Q: How does the starting design sit on its target, a methylmalonyl-CoA mutase domain-containing protein from an unclassified Mycobacterium?

Target: MLGDAGEFEARRRAQQVDWTWQMVRDTVLDRVLSNPEVRKIRAEVERQVRAGELTPAMAAQQILKAASV

Starting minibinder: SNWDKLSPEAKKIVEDLSKEYEKSAEEKIAELEKKAKELGGEAAVEIMWKIVDFLVLIKILPQIDAAIFVANGDDAEELKKLLVEKMKAQ

Modelled complex:
């Protein structure tokens, strides 16, 4: 009984950690993608990266700056 | 805030995890940049969004860790192990 209860609690805690990570990660990414300032620059930033005119890391920093993150 | 509720021991753990996250993310981003230069085009755009995802996660991870510590109030070392394993699975 205690071993089973300990295993249940350990698995529940691991699931809670995973769930918290996923929920916050999904929420923040949605906020970035939905941000009006990000939407204004998205197409041009993606074009520049596709063309090799802007590195992915620099582009990502521009996206984060626009999102105020 | 959840940070203000942490014991000194929990604060230290969260700070140490945050530094590990940043170092791991820098190494991963460097690898992604190399791959983006090799592939170009749409693959580079997809890599850009993966980097956005990593950078957002790194900036909010200390807050997530603090919230988890406050919500659980459990053995800090066991919780630290779970958080480290979650980070490595990213």
């Amino acid at each position: 009984m205690l071993g089973d209860a300990g295993e249940f609690e350990a698995r529940r805690r691991a699931q809670q950690v995973d769930w918290t990570w996923q929920m916050v990660r999904d929420t923040v990414l949605d906020r970035v993608l939905s941000n009006p300032e990000v939407r204004k620059i998205r197409a041009e930033v993606e074009r520049q990266v596709r063309a090799g005119e802007l590195t992915p890391a620099m582009a990502a920093q521009q996206i984060l700056k626009a999102a105020s993150v | 805030s959840n940070w203000d509720k942490l014991s000194p021991e929990a604060k230290k753990i969260v700070e140490d995890l945050s530094k590990e996250y940043e170092k791991s993310a820098e190494e991963k981003i460097a690898e992604l940049e190399k791959k983006a230069k090799e592939l170009g085009g749409e693959a580079a755009v997809e890599i850009m969004w993966k980097i956005v995802d990593f950078l957002v996660l790194i900036k909010i991870l200390p807050q997530i860790d603090a919230a988890i510590f406050v919500a659980n109030g459990d053995d800090a070392e066991e919780l630290k192990k779970l958080l480290v394993e979650k980070m490595k699975a990213q």

A: The binder's second helix lays nonpolar side chains along the target's Trp21, Val24, Val28, Pro56, Ala60, Ile63 and Leu64. Its other helices add flanking contacts, and acidic residues pair with target Arg13, Arg25 and Arg50. All structures and binding effects here come from computation, not measurement.

Q: Binder Leu83, in the third helix, touches target Val17. Does leucine 83 to tryptophan improve binding?

A: No, predicted binding is neither better nor worse. The larger ring also reaches target Trp21, apparently to little effect.

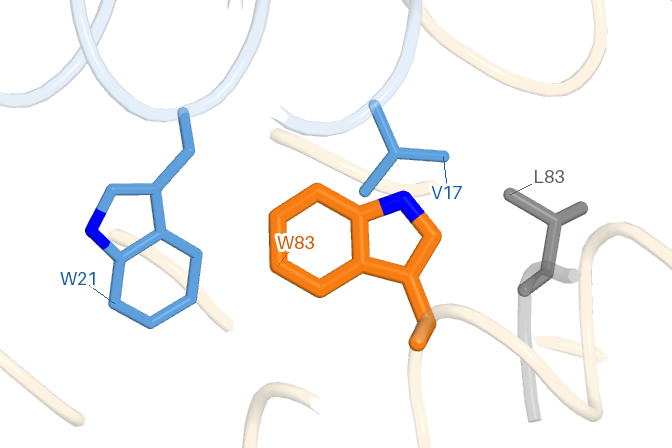
Leucine 83 to tryptophan, with the old side chain gray, the new one orange, and target Val17 and Trp21 blue. Only one of the repeated predictions is pictured each time, with dashes for its possible hydrogen bonds; the text goes by what most predictions agree on, which may be fewer bonds.

Q: Glu33 touches target Pro56 and Ala57, Met48 touches Pro56, Ala59 and Ala60, and Phe69 has no steady partner. Does combining glutamate 33 to aspartate, methionine 48 to phenylalanine, phenylalanine 69 to leucine and leucine 83 to isoleucine give a stronger binder than the parent sequence, the best so far?

A: No, an equivalent one in the predictions. Phe48 reaches more target residues, while Asp33 loses Pro56 but keeps a hydrogen bond to Ala57's backbone. Gains and losses may cancel.

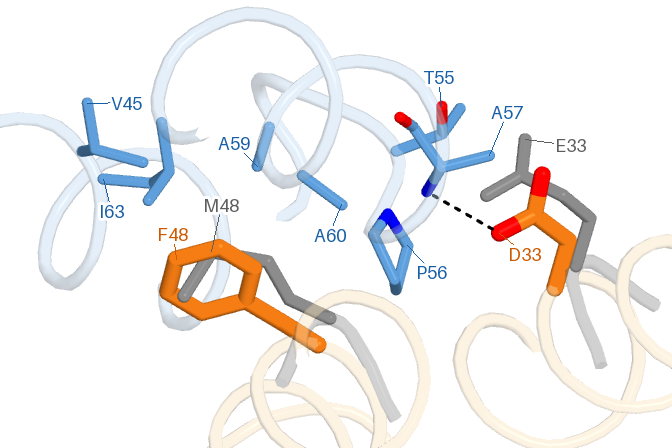
Methionine 48 to phenylalanine and glutamate 33 to aspartate, near target Pro56, Ala57 and Ile63.

Q: The binder's terminal Gln90 rests on target Trp21 and hydrogen-bonds to Arg25. Is glutamine 90 to asparagine positive, negative or null for affinity?

A: Null, as modelled. The shorter amide keeps the hydrogen bond and leaves Trp21, suggesting that contact is dispensable.

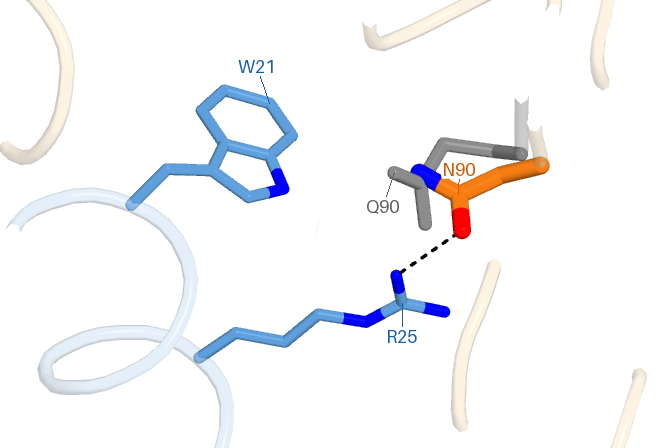
Glutamine 90 to asparagine, beside target Trp21 and Arg25.

Q: Does leucine 83 to glutamine, at the contact with target Val17, make the binder stickier?

A: No, it is predicted to be about equally sticky. Glutamine meets target Trp21 instead, so this position seems to accept polar and nonpolar residues alike.

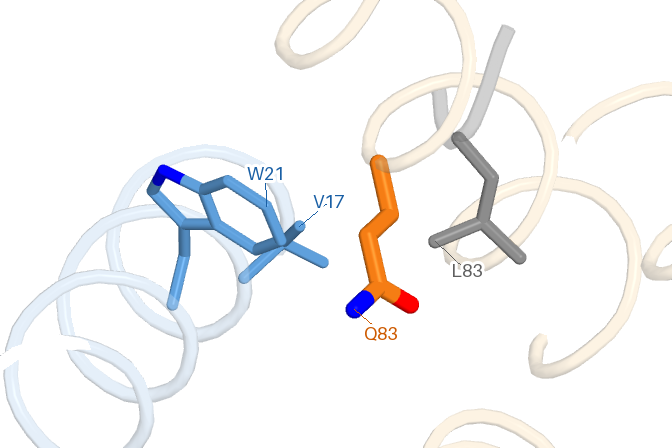
Leucine 83 to glutamine, with target Val17 and Trp21.

Q: Tyr21 touches target Trp21, Val45 touches Glu46, Val49 and Arg50, Asp53 pairs with Arg25, and Leu79 meets Arg13. Is a design with tyrosine 21 to phenylalanine, valine 45 to alanine, aspartate 53 to methionine and leucine 79 to serine an improvement or a regression?

A: Neither; its computed binding is on par. All four positions lose contact to some degree, perhaps offset by new links from binder Gly41 to target Arg50 and binder Asp75 to target Arg13.

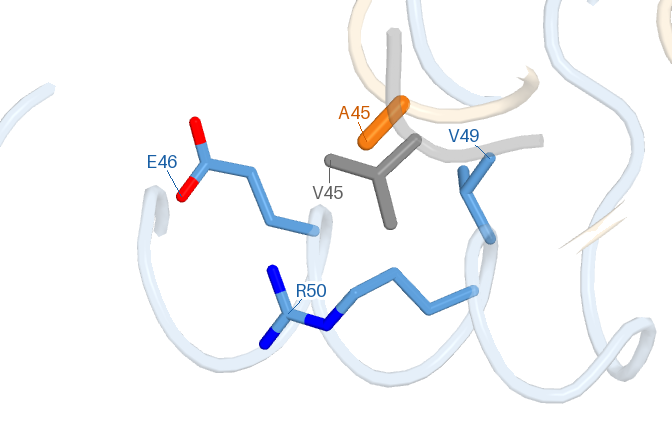
Valine 45 to alanine, facing target Glu46, Val49 and Arg50.

Q: Phe54, in the binder's second helix, makes no lasting target contact. Does phenylalanine 54 to leucine make it stick better?

A: Yes, predicted binding improves, and this becomes the parent sequence. Leu54 has no steady partner either, though binder Asn72 and Glu78 now lie against target Arg13. The helices may settle differently, but direct contacts don't explain the gain.

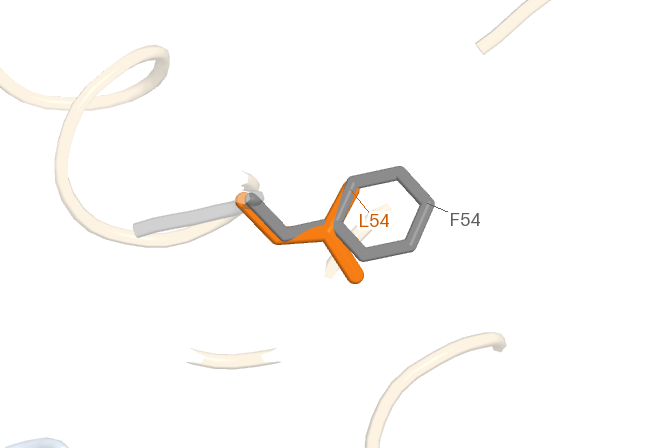
Phenylalanine 54 to leucine, with no target residue close enough to draw.

Q: Ile51 touches target Pro56, Ala57 and Ala60, Asp53 pairs with Arg25, Lys59 touches Leu64 and Val69, and Ile64 meets Val24. Do isoleucine 51 to valine, aspartate 53 to glutamate, lysine 59 to glutamine and isoleucine 64 to alanine together represent an improvement?

A: No, a predicted regression. The salt bridge survives, but Val51 keeps only target Ala60, Gln59 keeps only Val69, and Ala64 hardly reaches Val24. Thinner nonpolar packing is a plausible cause.

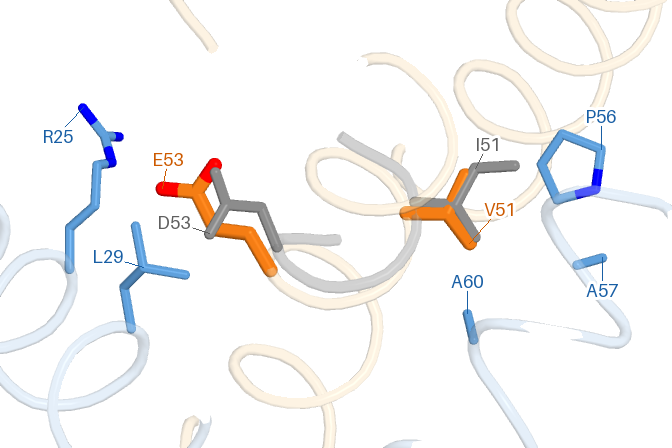
Isoleucine 51 to valine and aspartate 53 to glutamate, with target Arg25, Pro56 and Ala60.

Q: Gly41 grazes target Arg50, Leu55 covers Ala60 and Leu64, and Asp53 and Gln90 both engage Arg25. Is a design with glycine 41 to threonine, aspartate 53 to leucine, leucine 55 to isoleucine and glutamine 90 to aspartate a stronger binder?

A: No, it is predicted to be weaker. Asp90 takes over the salt bridge to target Arg25, but Ile55 loses Ala60, and neighboring binder residues lose contacts with target Leu64 and Val28. That loosening may outweigh the gains.

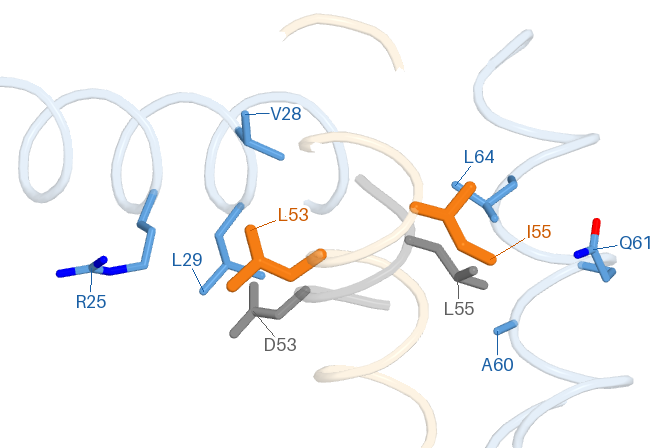
Leucine 55 to isoleucine and aspartate 53 to leucine, near target Arg25, Ala60 and Leu64.

Q: Glu33 and Ile51 both touch target Pro56 and Ala57, while Asn72 and Leu79 touch Arg13. How do glutamate 33 to aspartate, isoleucine 51 to valine, asparagine 72 to leucine and leucine 79 to threonine rate together for affinity?

A: Positive, by prediction, and all four enter the parent sequence. Asp33 keeps the hydrogen bond to target Ala57, Val51 sits on Pro56 and Ala60, Leu72 lies along Arg13 and Gln16, and Thr79 lets go. Binder Ile29 and Gly41 also gain contacts. The overall fit may be closer, but no single edit can take the credit.

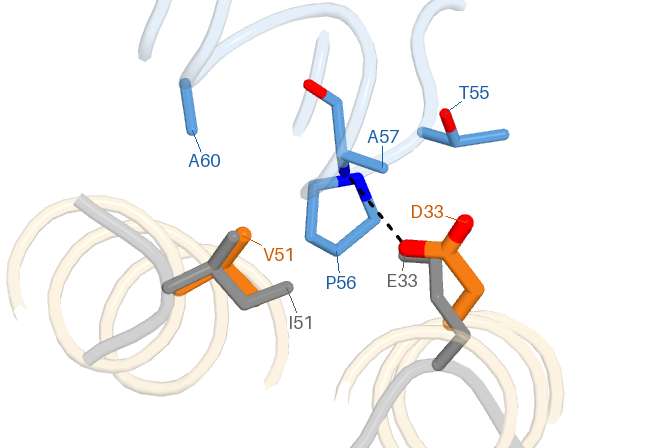
Isoleucine 51 to valine and glutamate 33 to aspartate, around target Pro56, Ala57 and Ala60.

Q: Asp33 hydrogen-bonds to target Ala57, Asp53 and Gln90 engage Arg25, and Asp74 pairs with Arg13. Do aspartate 33 to serine, aspartate 53 to asparagine, aspartate 74 to asparagine and glutamine 90 to tyrosine make the binder stickier?

A: No, far less sticky, as modelled. Both salt bridges and both hydrogen bonds disappear. Removing so many polar anchors at once probably leaves too little to compensate.

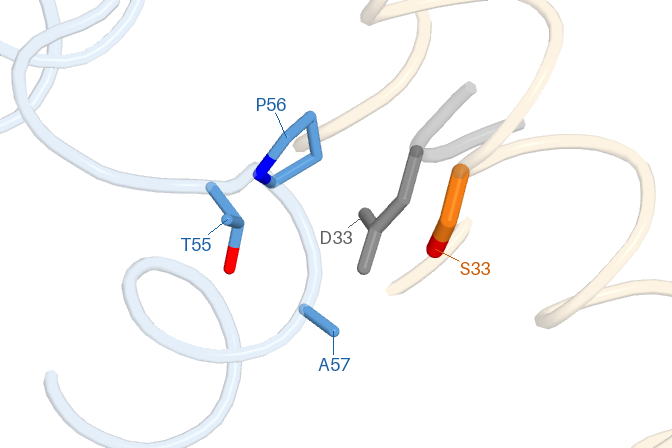
Aspartate 33 to serine, beside target Thr55, Pro56 and Ala57.

Q: Ile29 touches target Ala57, binder Val45 touches Glu46 and Arg50, Val56 sits among Val28, Leu29 and Leu64, and Thr79 has no partner. Are isoleucine 29 to valine, valine 45 to tryptophan, valine 56 to glutamate and threonine 79 to glutamine jointly an improvement or a regression?

A: A large predicted regression. Glu56 puts a charge against nonpolar target Val28 and Leu64, which is likely costly. Trp45 spreads onto target Arg42 and Glu46, possibly displacing binder Trp49, which loses its links to both.

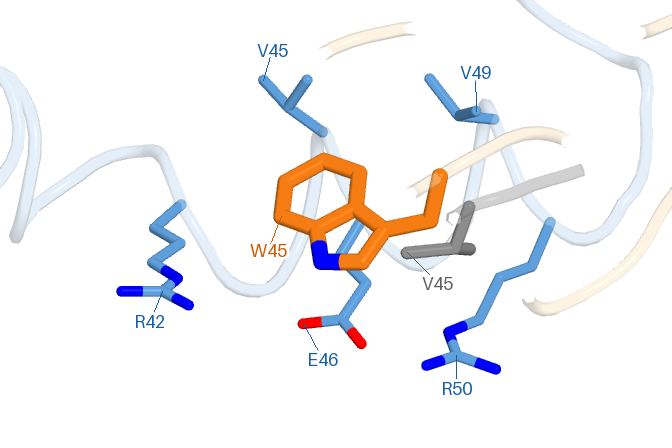
Valine 45 to tryptophan, with target Arg42, Glu46 and Val49.

Q: Ala89, in the third helix, has no steady target contact. Does alanine 89 to serine help the binder stick?

A: No, predicted binding stays roughly where it was. Serine finds no partner either, which probably explains the indifference.

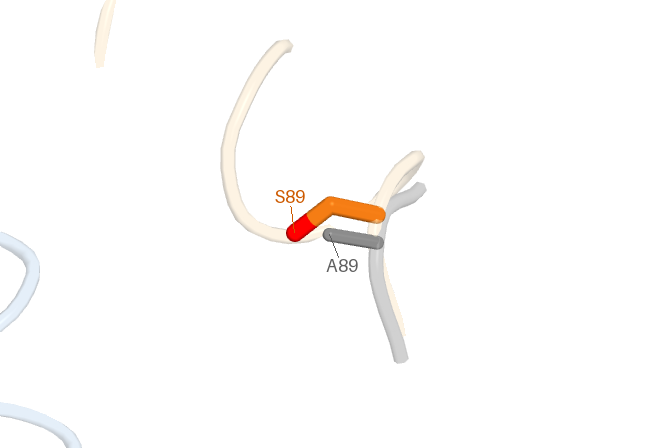
Alanine 89 to serine, with no target residue near enough to show.

Q: Met48 touches target Val49, Pro56, Ala59 and Ile63, Asp33 holds Ala57, Leu72 meets Arg13 and Gln16, and Thr79 is free. Do aspartate 33 to glutamate, methionine 48 to alanine, leucine 72 to asparagine and threonine 79 to leucine improve binding?

A: No, the prediction is a regression. Ala48 cannot reach target Ala59 or Ile63, and Asn72 only brushes Arg13. Lost packing is the likely cause, though the alanine's effect cannot be separated from the three reversions.

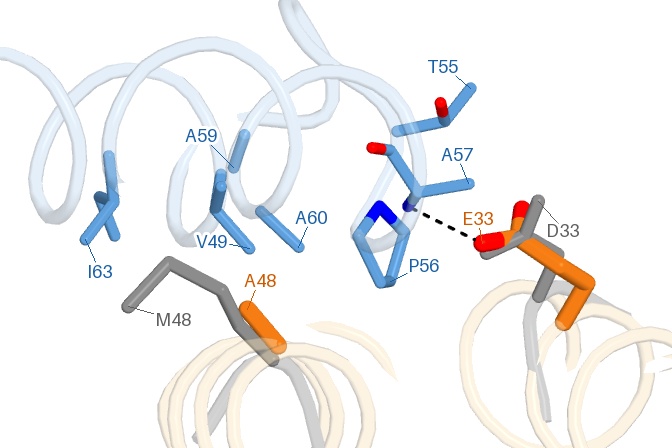
Methionine 48 to alanine and aspartate 33 to glutamate, near target Pro56, Ala57 and Ile63.

Q: Glu42 pairs with target Arg50, Leu55 covers Ala60, Gln61 and Leu64, Ala71 skims Gln16, and Asp75 has no partner. Is a design with glutamate 42 to proline, leucine 55 to tryptophan, alanine 71 to threonine and aspartate 75 to glutamate stronger than the parent sequence?

A: No, it is expected to be much weaker, although Trp55 adds target Ala57 and Glu75 pairs with Arg13. Pro42 gives up the salt bridge to target Arg50 and might disturb its helix, while tryptophan may be too bulky.

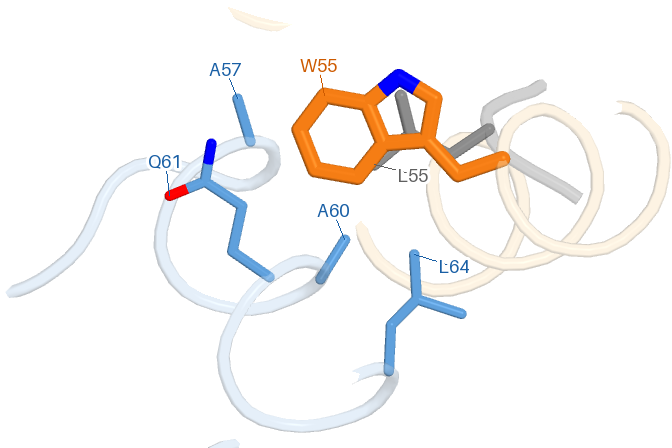
Leucine 55 to tryptophan, against target Ala57, Ala60, Gln61 and Leu64.

Q: With Met48 lying among target Val49, Pro56, Ala59 and Ile63, how does methionine 48 to phenylalanine alone rate for affinity?

A: Null, according to the predictions. The ring adds target Val45, Glu46 and Ala60, but methionine apparently fills this hollow well enough already.

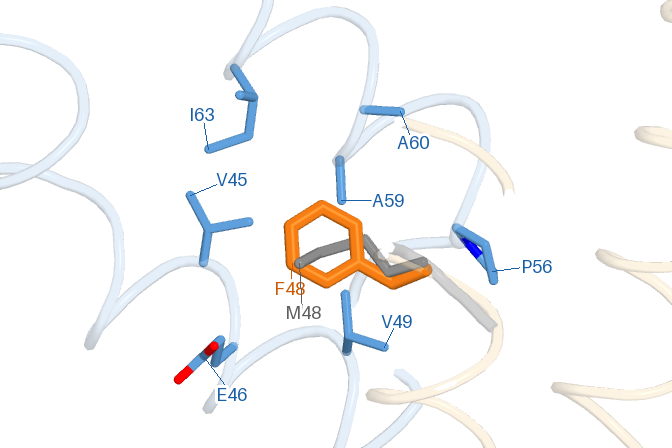
Methionine 48 to phenylalanine, among target Val45, Val49, Pro56 and Ile63.

Q: Beyond Met48 in that hollow, Ile60 touches target Val24, Arg25 and Val28, Ile64 touches Trp21 and Val24, and Ile68 touches Val17 and Thr20. Do methionine 48 to tyrosine, isoleucine 60 to serine, isoleucine 64 to threonine and isoleucine 68 to methionine make the binder stickier?

A: No, less sticky in the predictions. Tyr48 and Met68 stay well engaged, but Ser60 scarcely reaches the target and Thr64 loses target Trp21. Small polar side chains probably cover this greasy stretch poorly.

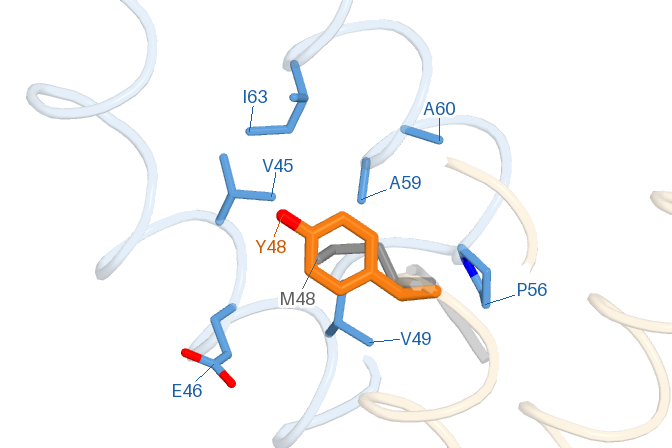
Methionine 48 to tyrosine, with target Val49, Pro56, Ala60 and Ile63.

Q: Asp33 holds target Ala57, Ala44 grazes Val49 and Pro56, Leu55 covers Ala60, Gln61 and Leu64, and Leu72 meets Arg13 and Gln16. Is combining aspartate 33 to glutamate, alanine 44 to glutamate, leucine 55 to asparagine and leucine 72 to arginine an improvement or a regression?

A: A steep regression in computed binding. Both glutamates touch target Pro56, but Asn55 retains only Leu64, and Arg72 sits close to target Arg13. Lost packing and charge repulsion may both contribute.

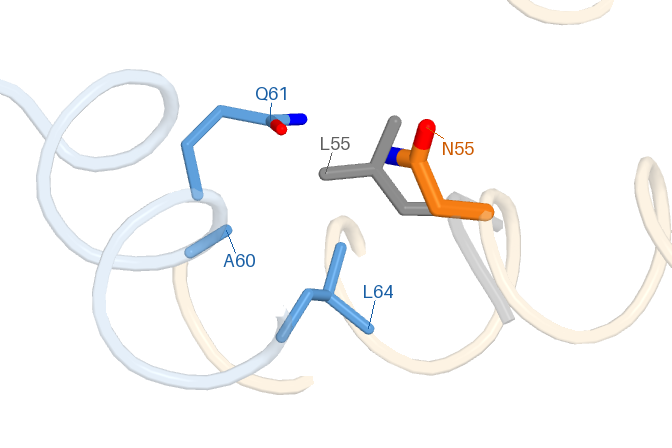
Leucine 55 to asparagine, facing target Ala60, Gln61 and Leu64.

Q: Ala67, in the second helix, has no regular target partner. Does alanine 67 to isoleucine make the binder stick better?

A: No, modelled binding stays about level. Ile67 reaches target Thr20, while binder Asp53 trades its salt bridge with target Arg25 for contact with Leu29, perhaps an even exchange.

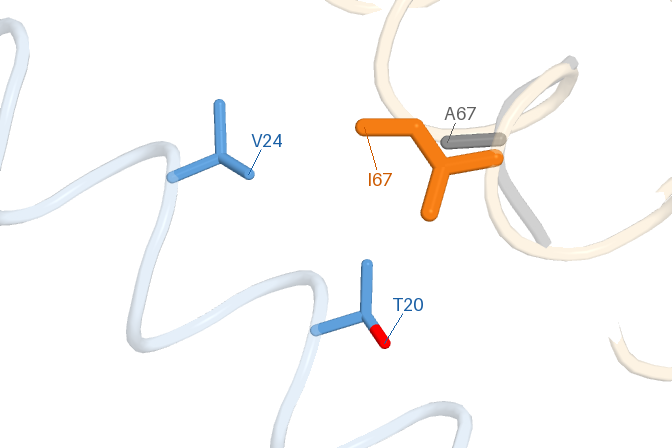
Alanine 67 to isoleucine, near target Thr20 and Val24.

Q: Which design is best overall?

A: The one carrying phenylalanine 54 to leucine, glutamate 33 to aspartate, isoleucine 51 to valine, asparagine 72 to leucine and leucine 79 to threonine. It is predicted to bind better than the start, with a confidently modelled interface.

Its sequence: SNWDKLSPEAKKIVEDLSKEYEKSAEEKIAELDKKAKELGGEAAVEIMWKVVDLLVLIKILPQIDAAIFVALGDDAEETKKLLVEKMKAQ

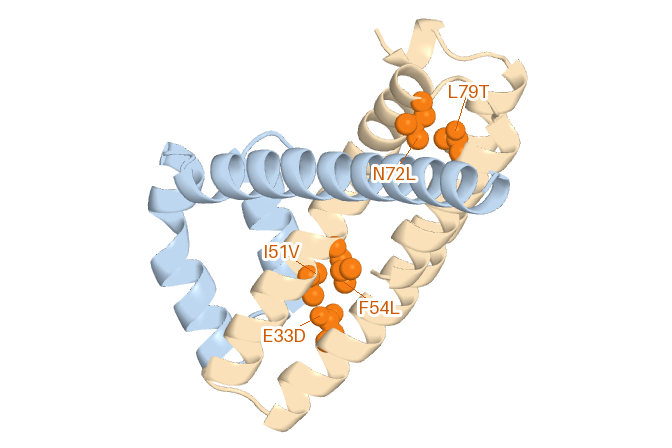
The final complex, with the target pale blue, the binder pale orange and side chains that differ from the start as orange spheres.

Q: What does this target want from a binder?

A: The predictions favor a continuous nonpolar face on the second helix. Binder Met48, Trp49, Val51, Val52 and Leu55 cover the target around Pro56, Ala60, Ile63 and Leu64, while binder Val56, Ile60, Ile64, Ile68 and Leu72 follow it from Val28 back to Arg13. Phenylalanine serves equally at 48, and leucine is preferred to phenylalanine at 54, off the interface.

Around that face, they favor acidic anchors: Asp33 for target Ala57's backbone, and Glu42, Asp53 and Asp74 for target Arg50, Arg25 and Arg13, although the Asp53 bridge can go without evident cost.

They disfavor shrinking the nonpolar face or making it polar, stripping several anchors together, tryptophan at 45 or 55, proline at 42, and positive charge beside target Arg13. Those warnings all come from combined edits, so each is an inference. Extra contacts alone, as at 48, 67 and 83, bring no predicted gain.